# Fitting an antibody to a charged face of HPr

How does a binder cover a surface where charged and nonpolar side chains lie side by side? Burying a charge costs it its water, while a nonpolar patch calls for a close fit. This site on the phosphocarrier protein HPr from Silvimonas poses both problems, mixing glutamates, lysines and arginine with leucines and proline. Every structure here is computed, and every effect on binding comes from calculation rather than experiment.

Target sequence: MHSETFVFTDEAGLHTRPAASLVQLARTLKAEILLQRAGKSAPATNLIKLMGLGIVQGDEVTILAEGEDAADAVRQVRELFGVTHG

Starting antibody Fv: VH: QVQLVQSGAEVVKPGASVKVSCKASGYDDDIYVDHWVRQAPGQGLEWIGSIRDHNGGTNYAQKFQGRATLTVDTSISTAYMELSRLRSDDTAVYYCTRRNVDSDDGLLVWGKGTTVTVSS VL: DIVMTQTPLSLSVTPGQPASISCKSSQSLPKGLEFNYPSWYLQKPGQSPQSLIYKASDRVSGVPDRFSGSGSGTDFTLKISRVEAEDVGVYYCGQKRMMRLTFGSGTKVEIK

Numbering runs sequentially along each chain, with no antibody scheme. In the starting model, the heavy chain meets the target around R27, E32 and K49, and the light chain around M1, L34, L64 and E66. Each variant is compared with the template, the best design so far.

## Heavy G to N at position 57

What happens when this CDR-H2 glycine becomes asparagine?

Prediction: The variant comes out ahead. Heavy G57 only grazes target K30, whereas asparagine rests against it, so the added side chain probably fills unused space beside the lysine. Heavy N57 joins the template.

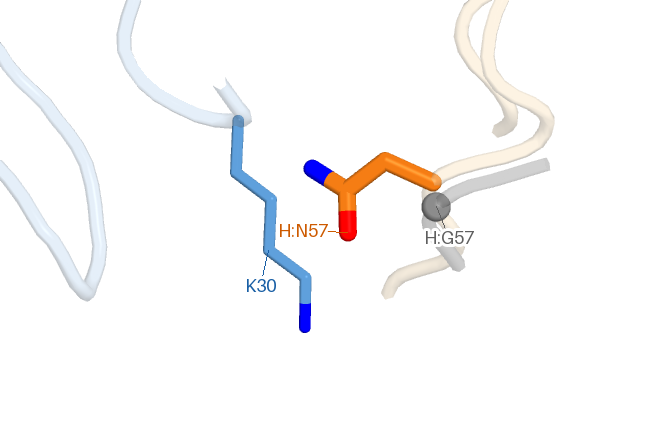
Heavy G to N at position 57 beside target K30, with the old side chain gray, the new one orange and target residues blue. In every panel, a dashed line is a polar contact in that particular model; the description keeps to bonds found in a majority of the models.

## Heavy D to G at position 104

How does glycine compare with aspartate in CDR-H3?

Prediction: The replacement is predicted to be beneficial. Heavy D104 forms a salt bridge with target K49, while glycine merely brushes target P43. However, heavy S103 gains a backbone hydrogen bond to K49, and light L33 gains contact with target E66. Perhaps the bridge scarcely repays the cost of dehydrating aspartate, or glycine lets the loop settle. Heavy G104 is carried forward.

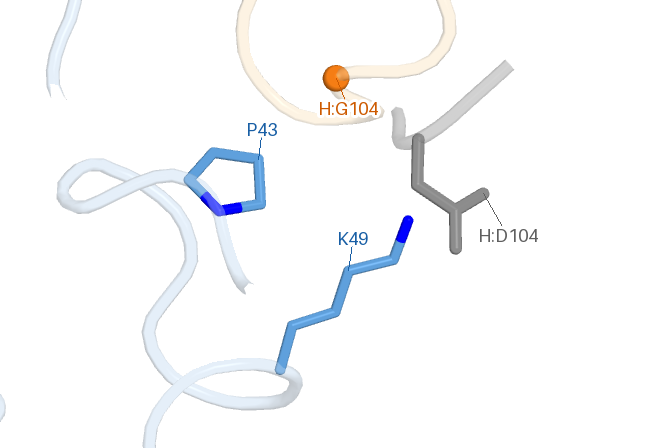
Heavy D to G at position 104, with target P43 and K49.

## Light M to Q at position 98

What does glutamine do in place of this CDR-L3 methionine?

Prediction: It gives a poorer predicted binder. Light M98 lies against target E66 and G67. Glutamine still touches E66 and makes a backbone hydrogen bond to it, but loses G67. Methionine's nonpolar chain may cover this spot better, and it stays.

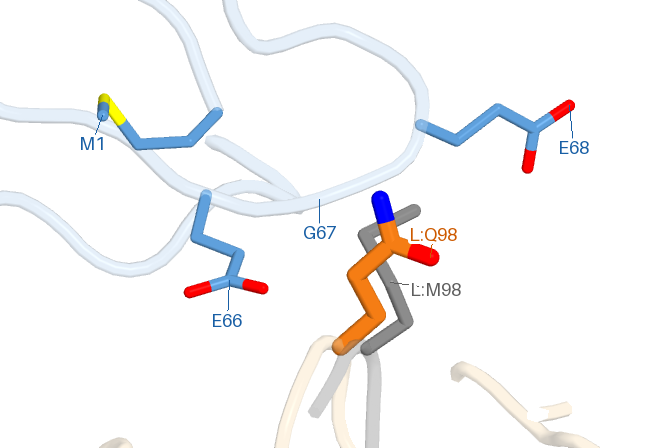
Light M to Q at position 98, with target M1, E66, G67 and E68.

## Light L to E at position 33

What follows when a CDR-L1 leucine becomes glutamate?

Prediction: The variant is less likely to bind, by the model. Light L33 nestles among target M1, L34, L64 and E66, while glutamate keeps only a glancing contact with L64. A carboxylate probably suits neither the nonpolar patch nor the acid beside it. The template keeps leucine.

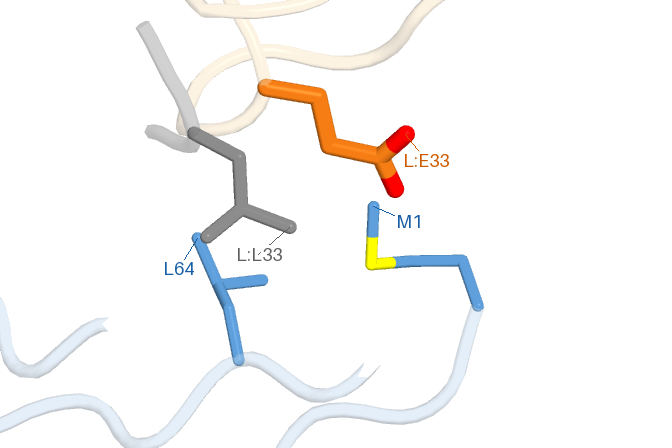
Light L to E at position 33 near target M1 and L64, with the old binder laid onto the new pose.

## Light R to G at position 97

What if glycine takes the place of this CDR-L3 arginine?

Prediction: The variant falls far behind. Light R97 makes a salt bridge with target E66, which glycine cannot supply. Losing that pairing is a plausible cause, but the variant cannot be placed reliably on the target, so its contacts are unknown.

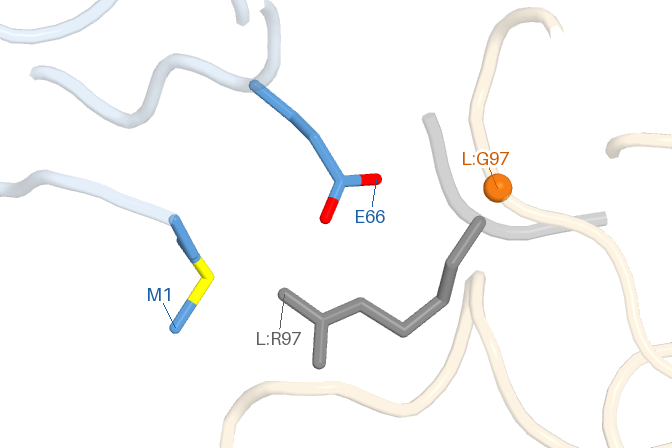
Light R to G at position 97 near target M1 and E66, with the variant laid onto the template's pose.

## Light R to I at position 97

How does isoleucine fare in place of the same arginine?

Prediction: It is predicted to be strongly deleterious. Isoleucine touches target E66 but cannot pair with its charge. Contact alone therefore seems a poor substitute for the salt bridge, and light R97 remains.

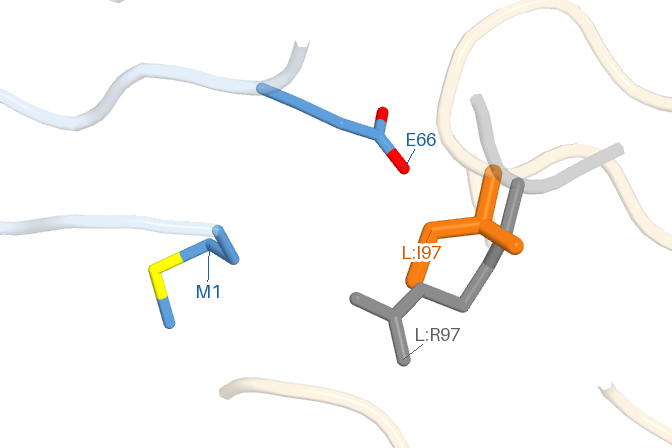
Light R to I at position 97, with target M1 and E66.

## Heavy G to D at position 104 and light L to I at position 33

What comes of restoring the aspartate while exchanging leucine for its isomer?

Prediction: The pair comes out behind. Heavy D104 regains its bridge to target K49 and lies against P43. Light I33 keeps target M1, L64 and E66 but loses L34. Aspartate already trails glycine here, and isoleucine's earlier branching may add a cost, though its share is not isolated. Neither is kept.

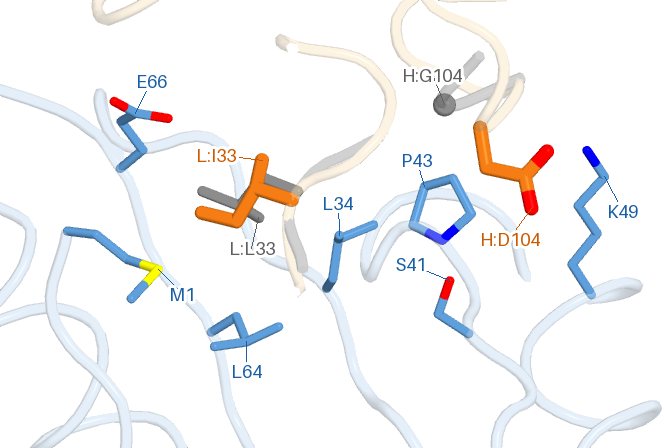
Heavy G to D at position 104 and light L to I at position 33, with target M1, L34, P43, K49, L64 and E66.

## Heavy R to H at position 99

What is the effect of histidine in place of this CDR-H3 arginine?

Prediction: The variant is a much poorer predicted binder. The salt bridge to target E32 becomes a hydrogen bond. Heavy I31 also loses contact with target T45, and light L33 with target E66. Histidine is shorter and mostly uncharged, so it probably compensates the acid less well. Arginine stays.

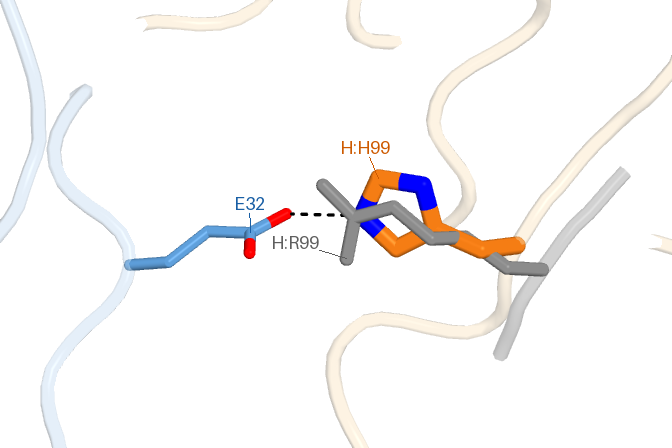
Heavy R to H at position 99, with target E32.

## Light Y to R at position 37 and M to Q at position 98

How do these light-chain replacements act together?

Prediction: By the model, binding becomes far less likely. Light Q98 again loses target G67, and light P30 loses target M1. Neither residue at light 37 has a stable target contact. Since the setback exceeds that of glutamine alone, arginine appears to add harm, possibly by disturbing support for the loops. The template is unchanged.

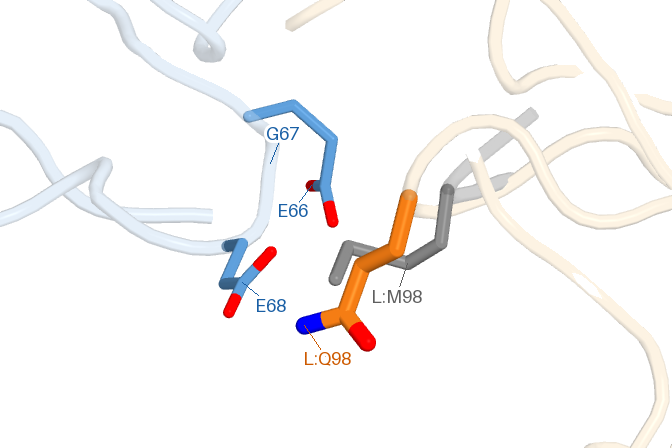
Light M to Q at position 98, with target E66, G67 and E68.

## Light L to E at position 33 and Y to R at position 37

What happens when CDR-L1 receives both an acid and a base?

Prediction: This variant lands far behind. Light E33 touches target M1 and L64 but gives up L34 and E66, and light P30 again loses target M1. Glutamate alone costs less, which once more implicates light R37. That arginine has no lasting target contact, so its effect is presumably indirect. Both replacements are dropped.

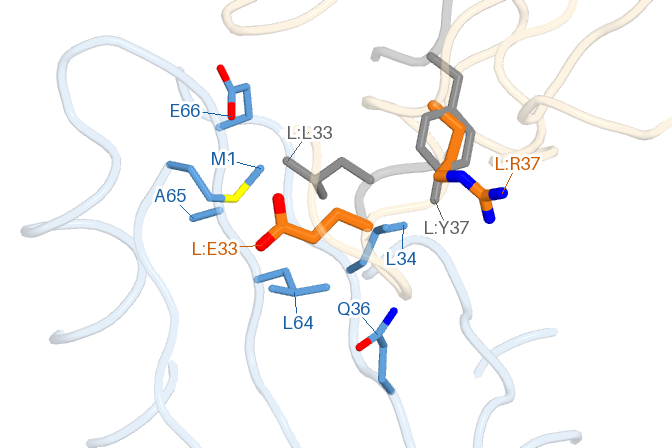
Light L to E at position 33 and Y to R at position 37, with target M1, L34, Q36, L64, A65 and E66.

## Heavy R to G at position 52

What does exchanging this CDR-H2 arginine for glycine do?

Prediction: The replacement is expected to be highly deleterious. Heavy R52 hydrogen-bonds to the backbone of target K30 and A31, while glycine makes no persistent contact. Arginine can donate hydrogen bonds to backbone carbonyls as well as pair with acids, and here it probably anchors a target loop. It is retained.

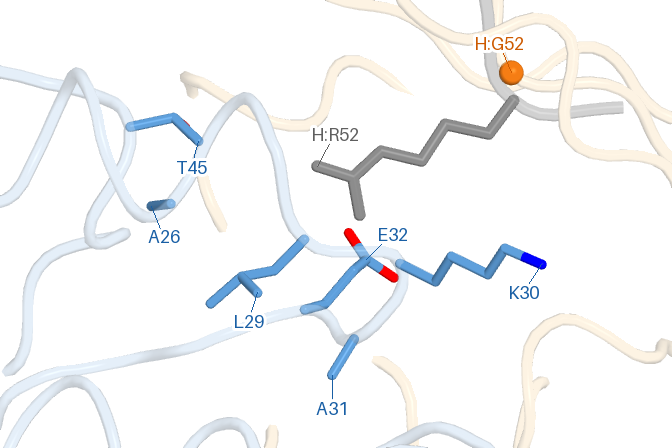
Heavy R to G at position 52, with target A26, L29, K30, A31, E32 and T45.

## Heavy R to Y at position 99

How does tyrosine compare with arginine here?

Prediction: It makes a far poorer predicted binder. Tyrosine leans on target E32 and hydrogen-bonds to it, but the salt bridge is gone, as is the contact of heavy I31 with target T45. Taken with histidine, this suggests that E32 favors a full positive charge. Heavy R99 stays.

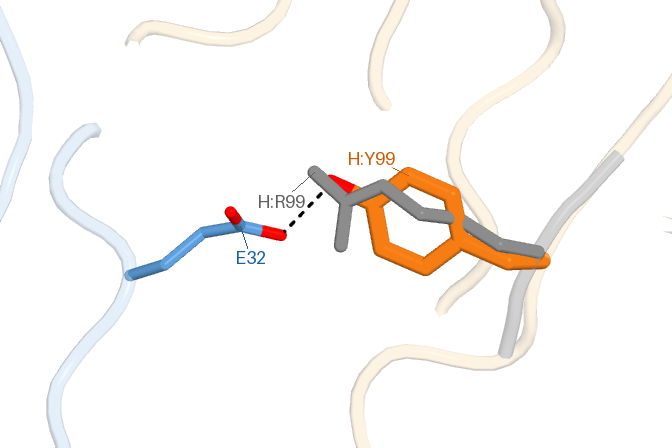
Heavy R to Y at position 99, with target E32.

## Light F to R at position 35

What if this CDR-L1 phenylalanine becomes arginine?

Prediction: The variant comes out behind. Light F35 rests on target E32. Arginine touches both E32 and L34 and adds a salt bridge to E32, while heavy R52 shifts a hydrogen bond from the backbone of target K30 to that of A26. These contacts do not explain the loss. Possibly E32, already paired with heavy R99, gains little from another cation. Phenylalanine remains.

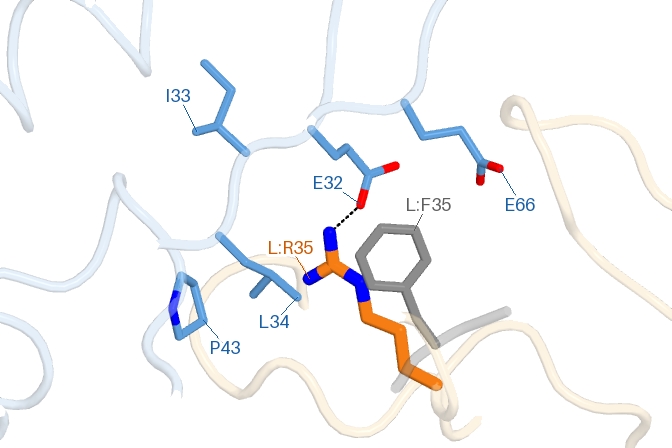
Light F to R at position 35, with target E32, I33, L34, P43 and E66.

## Heavy V to P at position 101

How does CDR-H3 respond to proline in place of valine?

Prediction: The model makes this variant much less likely to bind. Heavy V101 sits against target E32, and with proline no dependable arrangement of the complex emerges. Proline restricts the backbone and removes its amide hydrogen, which may distort the loop. It is not kept.

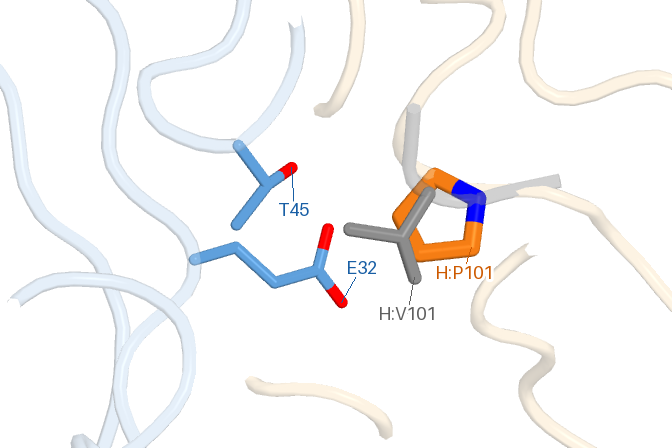
Heavy V to P at position 101, with target E32 and T45.

## Light R to D at position 97

What follows from reversing the charge at this position?

Prediction: The reversal is predicted to be severely deleterious. Aspartate cannot reproduce arginine's bridge to target E66 and might repel that acid, although the modelled complex is too uncertain to show it. The template keeps light R97.

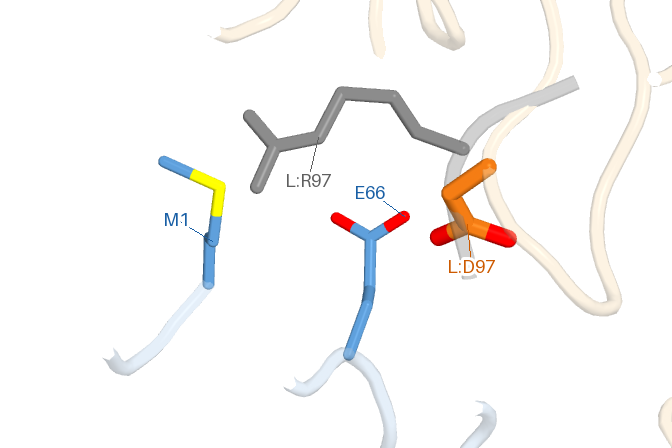
Light R to D at position 97 near target M1 and E66, with the variant laid onto the template's pose.

## Heavy V to Y at position 101

What does tyrosine do in place of this valine?

Prediction: The variant trails by a wide margin. Tyrosine keeps the contact with target E32, reaches T45 and hydrogen-bonds to the A31 backbone, while heavy R52 gains contacts with target L29 and K30. But light G32 loses its backbone hydrogen bond to target Q36, and light L33 loses target E66. The large ring may win local contacts at the light chain's expense. Valine stays.

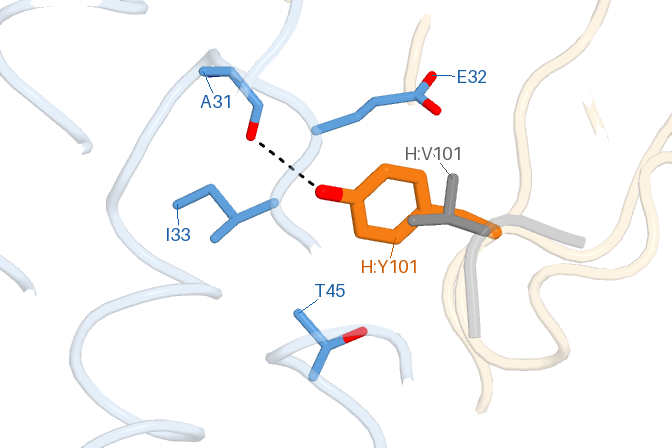
Heavy V to Y at position 101, with target A31, E32, I33 and T45.

## Light F to L at position 35

How does leucine fare in place of phenylalanine?

Prediction: It yields a poorer predicted binder. Both side chains lie against target E32, so the contacts offer no clear reason. A broad aromatic face may cover the surface better, and leucine is not adopted.

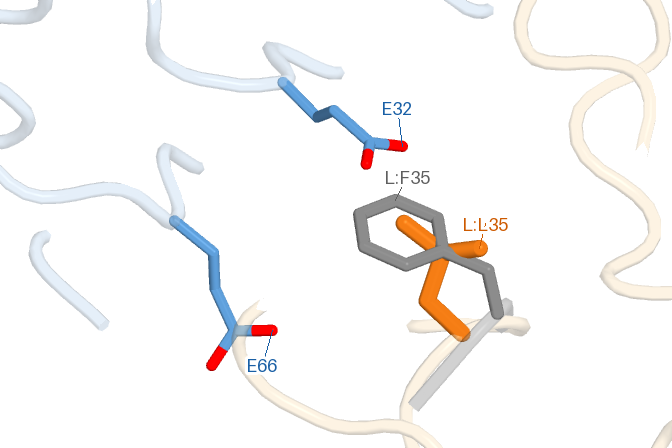
Light F to L at position 35, with target E32 and E66.

## Heavy G to L at position 104 and light F to W at position 35

What happens when both positions receive larger side chains?

Prediction: The pair comes out ahead. Where glycine only skims target P43, heavy L104 covers S41, A42 and P43. Light W35 rests on target L34 instead of E32. Nearby, heavy D102 trades its backbone hydrogen bond to target N46 for packing and takes over the bond to target K49 from heavy S103. Heavy R52 shifts from the backbone of target K30 to that of A26. Better nonpolar coverage is a reasonable explanation, but neither replacement is tested alone, so neither can claim the gain. Both enter the template.

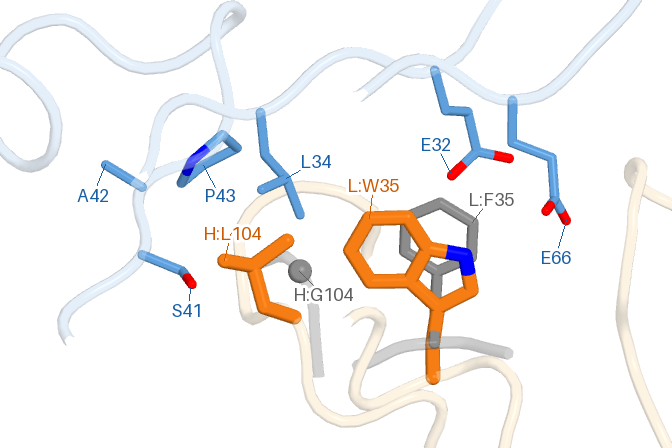
Heavy G to L at position 104 and light F to W at position 35, with target E32, L34, S41, A42, P43 and E66.

## The resulting design

The best design overall carries heavy N57, heavy L104 and light W35. It is a far better predicted binder than the start, and its interface is modelled with confidence.

Final sequence: VH: QVQLVQSGAEVVKPGASVKVSCKASGYDDDIYVDHWVRQAPGQGLEWIGSIRDHNGNTNYAQKFQGRATLTVDTSISTAYMELSRLRSDDTAVYYCTRRNVDSLDGLLVWGKGTTVTVSS VL: DIVMTQTPLSLSVTPGQPASISCKSSQSLPKGLEWNYPSWYLQKPGQSPQSLIYKASDRVSGVPDRFSGSGSGTDFTLKISRVEAEDVGVYYCGQKRMMRLTFGSGTKVEIK

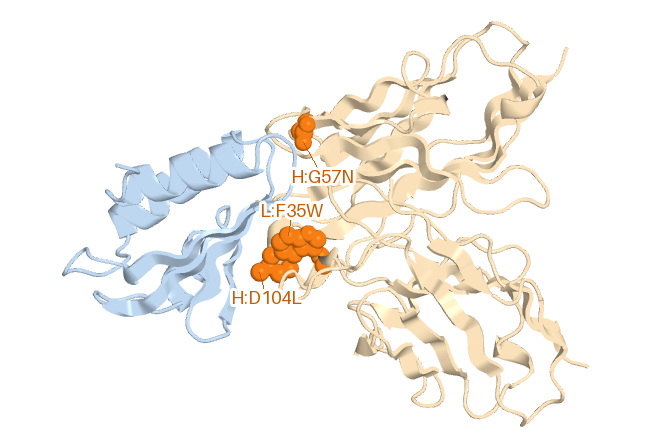
The whole final complex, with the target pale blue, the binder pale orange and side chains that differ from the start as orange spheres.

## What does this target want from a binder?

The predictions favor arginine anchors: light R97 paired with target E66, heavy R99 paired with target E32, and heavy R52 bonded to the target backbone. Every replacement tried at these positions brings a large predicted loss, even when some contact survives.

Around the anchors, they favor uncharged side chains that fit closely: leucine at light 33 against target M1 and L64, methionine at light 98 over target E66 and G67, asparagine at heavy 57 beside target K30, and compact valine at heavy 101. Light 35 does best with an aromatic ring. At heavy 104, glycine is preferred to aspartate, and leucine is favored in combination with light W35.

The predictions argue against glutamate at light 33, proline or tyrosine at heavy 101, and probably arginine in place of light Y37. They also caution against adding a charge simply because a partner is near: heavy D104 and light R35 each form a salt bridge, yet each comes out behind an uncharged alternative.